Client: The target is a tetratricopeptide repeat protein from Bradyrhizobium: MDPRKRRVGAASYERIRRFDLADQAYAQAIRLGGETVQILNDQGYSYMLRGNLSAARRKFEKAYSLDPGNPVIANNLELLNGSRRFIERPPNNQP

The starting design is a 92-residue minibinder: MSLDEVLDEEIENLLKAAEESKNNPKKASYLYILAALLSVVDAEEDEEAARKAMISIAEAFYEEVSSSSDSSKEEIELAEKALDIVYGADES

Where do they meet?

Consultant: Mostly along the binder's second helix. Its Y32 lies against target A25, Q28, A29 and L32, I33 against target I39, and A36 and V40 beside the target's aromatic Y26 and F19. The third helix reaches target Q38 and Y45. All structures and binding outcomes here are computed, not measured.

Client: I'll mark target residues as such; the rest are the binder's. The first variant has M1L, E9Y and L37P. M1 and E9 have no steady target contact, and L37 grazes target Y26. Is binding tightened or loosened?

Consultant: Loosened, by the look of the prediction, and no reliable pose emerges. Proline may disrupt helix 2, though its effect isn't isolated.

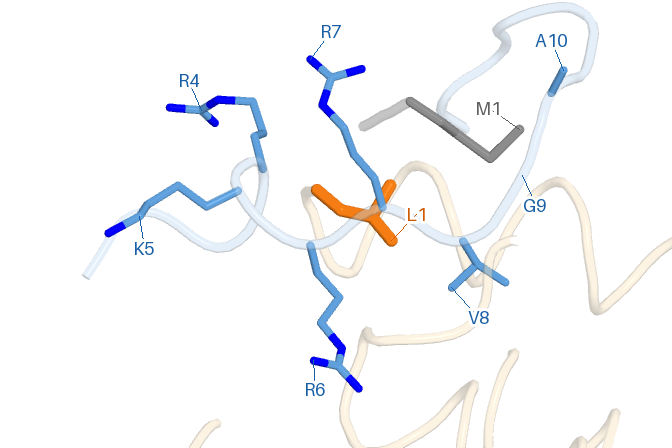
M1L is overlaid on the starting pose near target R4 to A10, with the old side chain gray, the new one orange and target residues blue. Throughout, dashed lines are the polar contacts of just the one model drawn; only those that persist from model to model count as bonds in the text.

Client: Take V6W, A36I and A50K. V6 has no steady partner, A36 rests on target A22 and Y26, and A50 brushes target Y45. Would this variant beat the running best?

Consultant: Probably not; it is predicted to fall short. Its placement is uncertain, but branched isoleucine may not fit where alanine does.

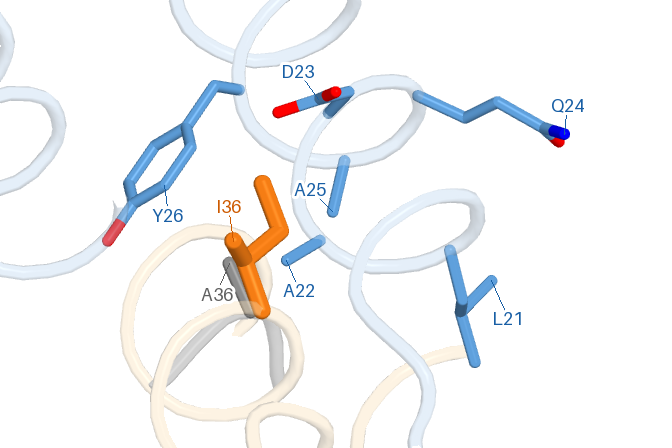
A36I is overlaid near target A22, A25 and Y26.

Client: Of D4S, S29N and E91R, only S29 in helix 2 starts at the interface, skimming target A29, L32 and I39. True or false: this variant would outperform the running best.

Consultant: False, it is expected to underperform. Without a dependable pose, the contacts can't say why.

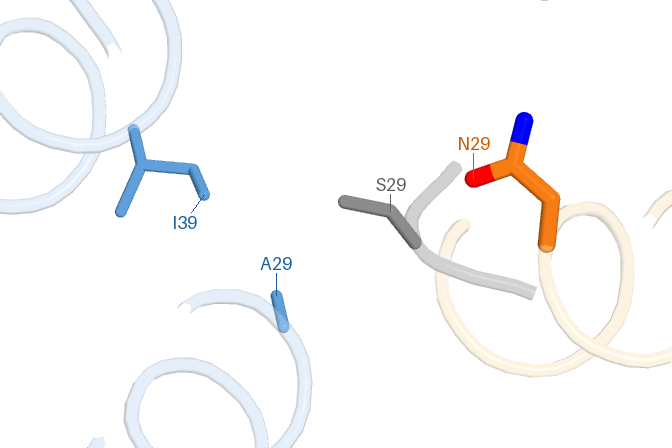
S29N is overlaid near target A29 and I39.

Client: Consider A36G, E44F and D84S. A36 meets target A22 and Y26, E44 forms a salt bridge with target R4 near the like-charged target D2, and D84 has no partner. True or false: these weaken the binder.

Consultant: True, predicted binding weakens, and the pose is unresolved. Losing alanine's packing and helix stability could matter, as could losing the salt bridge.

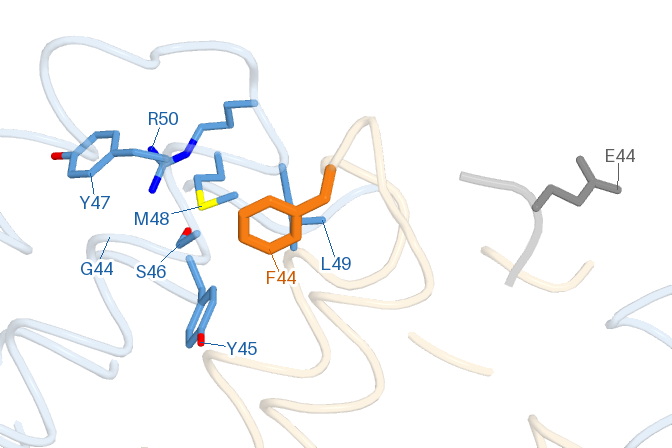
E44F is overlaid near target Y45, L49 and R50.

Client: S29 skims target A29, L32 and I39, V41 has no steady contact, and A50 brushes target Y45. Could S29T, V41L and A50I boost affinity?

Consultant: No, they reduce predicted affinity. No trustworthy pose results; all three add bulk, but crowding is only a guess.

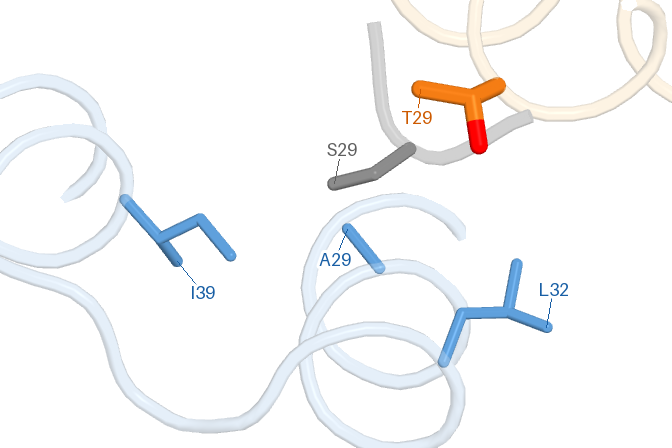
S29T is overlaid near target A29, L32 and I39.

Client: D4S, S29V and A36D change the unengaged D4, the lightly touching S29, and the alanine against target A22 and Y26. Is binding tighter or looser?

Consultant: Looser, as modelled, with no settled pose. Burying aspartate's charge against those target residues would plausibly be costly.

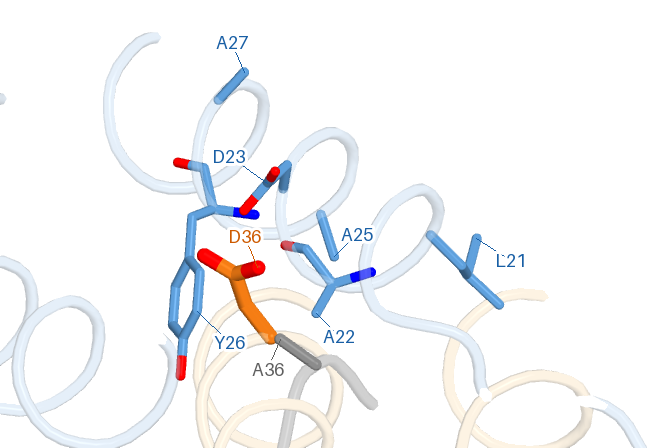
A36D is overlaid near target A22, D23 and Y26.

Client: L3 leans on target R6, while E5 and A53 lack steady contacts. If built, would a variant with L3F, E5R and A53T beat the running best?

Consultant: Probably not; its computed binding is weaker. It can't be placed reliably, so the cause stays open.

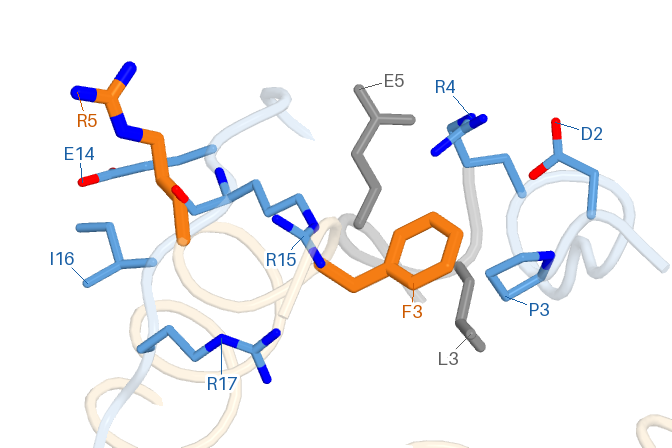
L3F and E5R are overlaid near target R4, E14, R15 and R17.

Client: Now E9A, A28S and E91R. A28 grazes target L32; the others have no partner. True or false: this variant would outperform the running best.

Consultant: False, it is predicted to bind less well, with no firm pose to explain why. The starting design remains the running best.

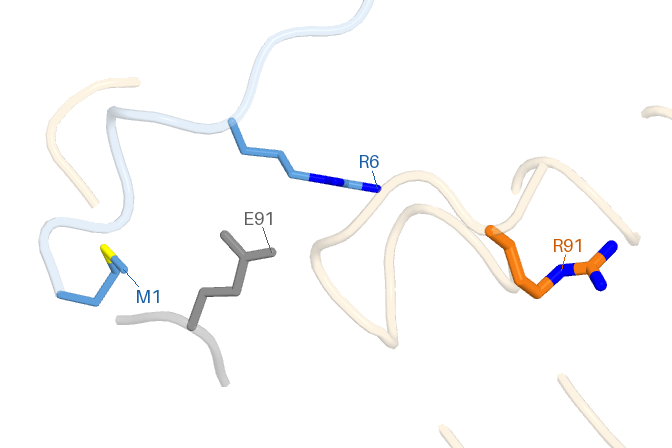
E91R is overlaid near target M1 and R6.

Client: V40 sits against target F19 and L49, A43 has no steady contact, and I57 in helix 3 rests on target Q38. True or false: V40I, A43Y and I57S weaken binding.

Consultant: False, predicted binding becomes far stronger, and all three carry forward. The pose shifts: I40 adds target S46 to its contacts, and S57 hydrogen-bonds to target D42, while Y43 has no steady partner. Target R18 gains packing from L7, plus a salt bridge and backbone hydrogen bond with D4. Fuller packing at 40 and a hydroxyl facing the target's carboxylate may both help, but neither is isolated.

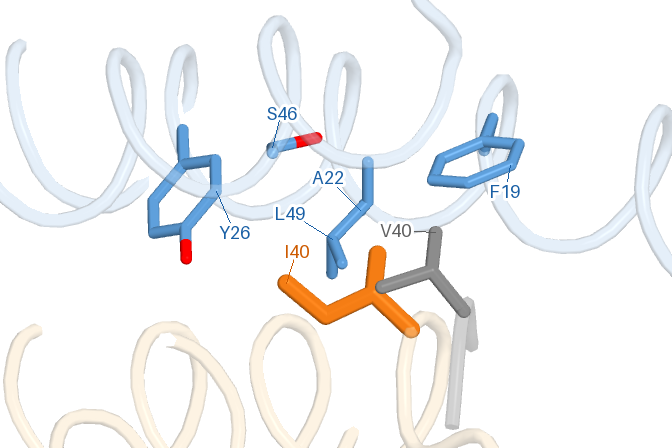
V40I is shown, with the binders superimposed, near target F19, S46 and L49.

Client: From there, take D4E, I40Y and A49P. D4 pairs with target R18, I40 touches target F19, S46 and L49, and A49 now lacks steady contact. Tightened or loosened?

Consultant: Tightened, in the prediction, making this the running best. In a shifted pose, Y40 keeps those contacts, adds target A22 and Y26, and hydrogen-bonds to target Y26 and the backbone of target D42. It also has a backbone hydrogen bond with target R17. E4 trades target R18 for target Y13, and P49 meets target L79. Tyrosine plausibly suits this pocket, its ring filling space while its hydroxyl finds polar partners.

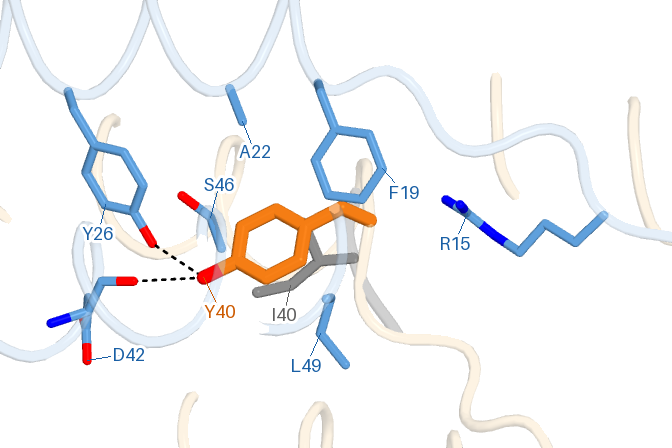
I40Y is shown among target F19, A22, Y26, D42, S46 and L49.

Client: Next come L3F, S29Y and A53W. L3 is now unengaged. S29 touches target A29 and L32, hydrogen-bonding to the former's backbone, and A53 has packing and a backbone hydrogen bond with target Y45. Would this beat the running best?

Consultant: Probably not; it is predicted to fall short, despite new contacts. F3 reaches target Y13, Y29 hydrogen-bonds to target T36, and W53 touches target D42, Y45 and V72. But the pose moves, I11 leaves target L21, and S39 loses its hydrogen bond to the backbone of target R18. The large rings may push the binder out of a better fit.

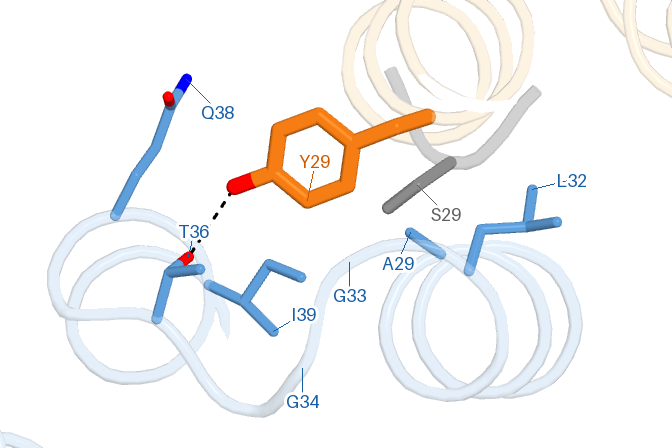
S29Y is shown near target A29, L32, T36 and I39.

Client: A36 still rests on target A22 and Y26, while E59 and A60 have no steady contacts. True or false: A36P, E59K and A60R would outperform the running best.

Consultant: False, predicted binding is far worse, with no credible pose. Proline lacks the amide hydrogen a helix needs, so it probably distorts the main binding helix.

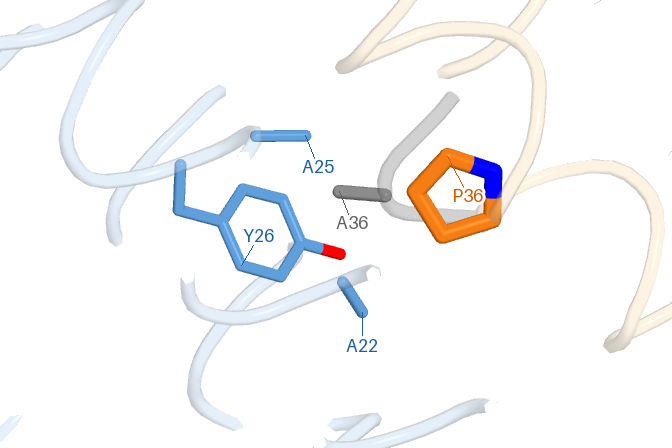
A36P is shown beside target A22, A25 and Y26.

Client: Binder D42 grazes target R17, F61 lies on target Q38, and V65 has no partner. True or false: D42N, F61V and V65I make a weaker binder.

Consultant: False, it is modelled as stronger and becomes the running best. N42 settles against target R17, V61 only brushes target Q38, and I65 stays unengaged. E4 gains a salt bridge to target R15 as L38 loses its hydrogen bond there, while S39 meets target L21 and A50 meets target L49. The benefit may come from this wider repacking.

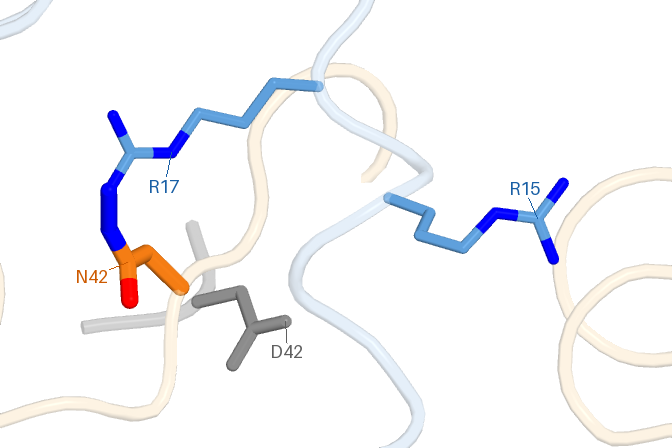
D42N is shown near target R15 and R17.

Client: E44 now has no steady contact, and A60 just reaches target Q38. Could E44A and A60S boost affinity?

Consultant: Yes, predicted affinity rises, and both are kept. A44 only grazes target L49, as S60 does target Q38. The pose shifts, however: D8 forms a salt bridge with target R17, and Y43 lies against target R15. E4 loses its salt bridge and nears the like-charged target E14. The gain seems indirect, perhaps from better seating against the target's arginines.

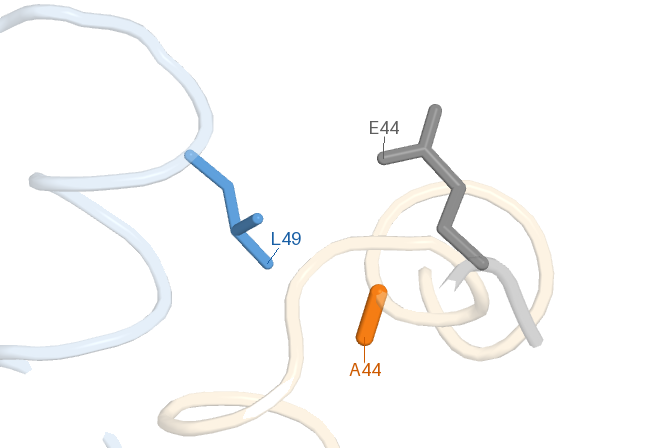
E44A is shown, with the binders superimposed, beside target L49.

Client: Consider L7A, E20K and Y40I. L7 leans on target R18, E20 has no partner, and Y40 fills its pocket, hydrogen-bonded to target Y26. Is binding tightened or loosened?

Consultant: Loosened, going by the prediction. A7 scarcely reaches target R18. I40 keeps target F19, A22 and S46 but loses target Y26 and L49. That fits the earlier gain with tyrosine, though trimming L7 may share the blame.

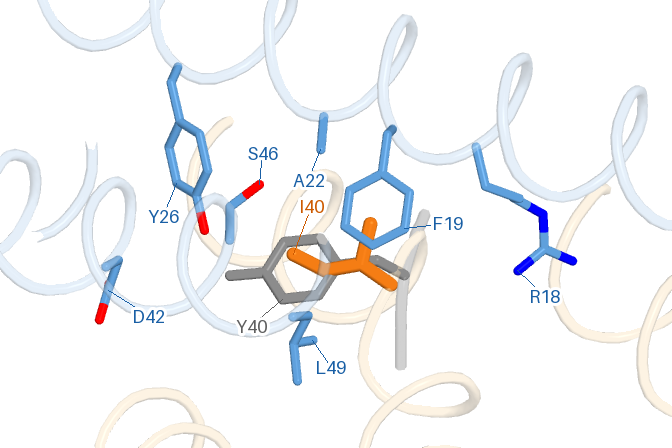
Y40I is shown among target F19, A22, Y26, S46 and L49.

Client: E64 and S66 in helix 3 make no steady target contact. Would E64K with S66K beat the running best?

Consultant: Probably not; they are predicted to be about even, so neither mutation is kept. K64 merely brushes target Q38 and K66 finds no partner, so both seem peripheral.

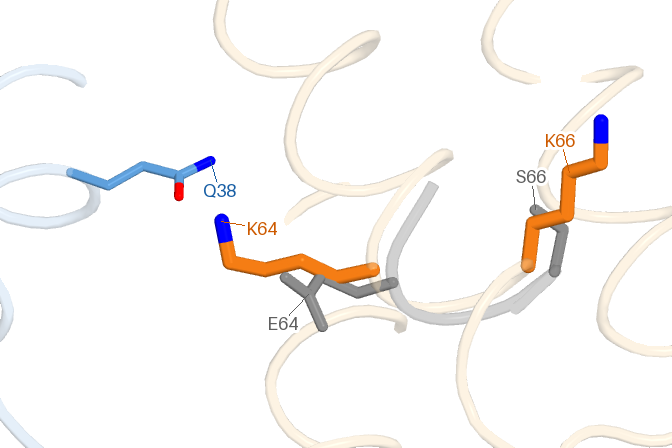
E64K and S66K are shown with target Q38.

Client: E9 is unengaged, and I33 sits against target I39. True or false: E9K with I33T would outperform the running best.

Consultant: False, the prediction is roughly a tie, and the running best stands. T33 lightly touches target Y26, A29, Q38, I39 and D42, suggesting this spot tolerates a smaller, more polar side chain.

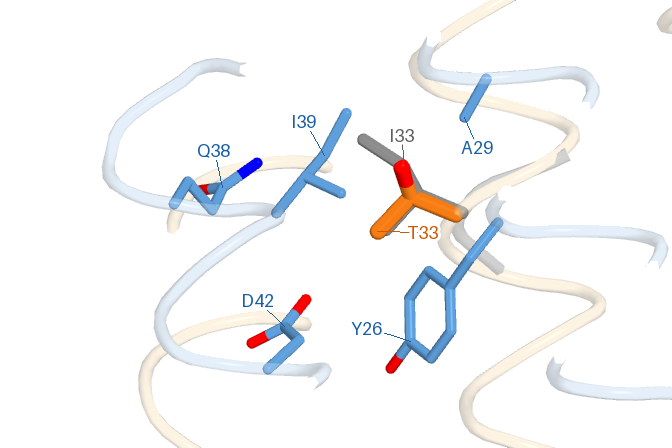
I33T is shown near target Y26, A29, Q38, I39 and D42.

Client: Which design is best overall?

Consultant: The one carrying D4E, V40Y, D42N, A43Y, E44A, A49P, I57S, A60S, F61V and V65I. It has a confidently modelled interface and is predicted to bind far better than the start: MSLEEVLDEEIENLLKAAEESKNNPKKASYLYILAALLSYVNYAEDEEPARKAMISSAESVYEEISSSSDSSKEEIELAEKALDIVYGADES

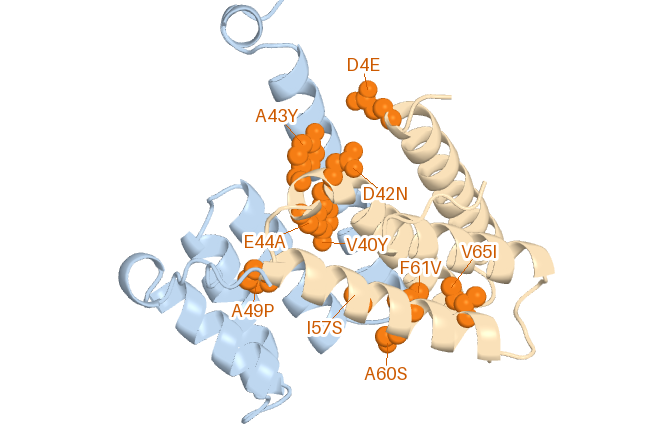
The final complex has the target in pale blue and the binder in pale orange, with side chains that differ from the start as orange spheres.

Client: So what does this target want from a binder?

Consultant: The mutations come in groups, so individual roles are inferred. The predictions favor an unbroken helix 2 carrying tyrosines: Y32 against target A25, Q28, A29 and L32, Y43 against target R15, R18 and F19, and especially Y40, between target F19, Y26 and L49 with its hydroxyl bonded.

They favor small residues where the helices come close: serine at 29 and alanine at 36, 50 and 53. Serine at 57 offers hydrogen bonds to target Q38 and D42. On helix 1, nonpolar L7 covers target R18, and acidic D8 pairs with target R17 and R18.

They disfavor proline in helix 2, replacing A36, added bulk at 29, 50 or 53, and shrinking L7 and Y40 together. Lysines at 9, 64 and 66 bring no predicted gain.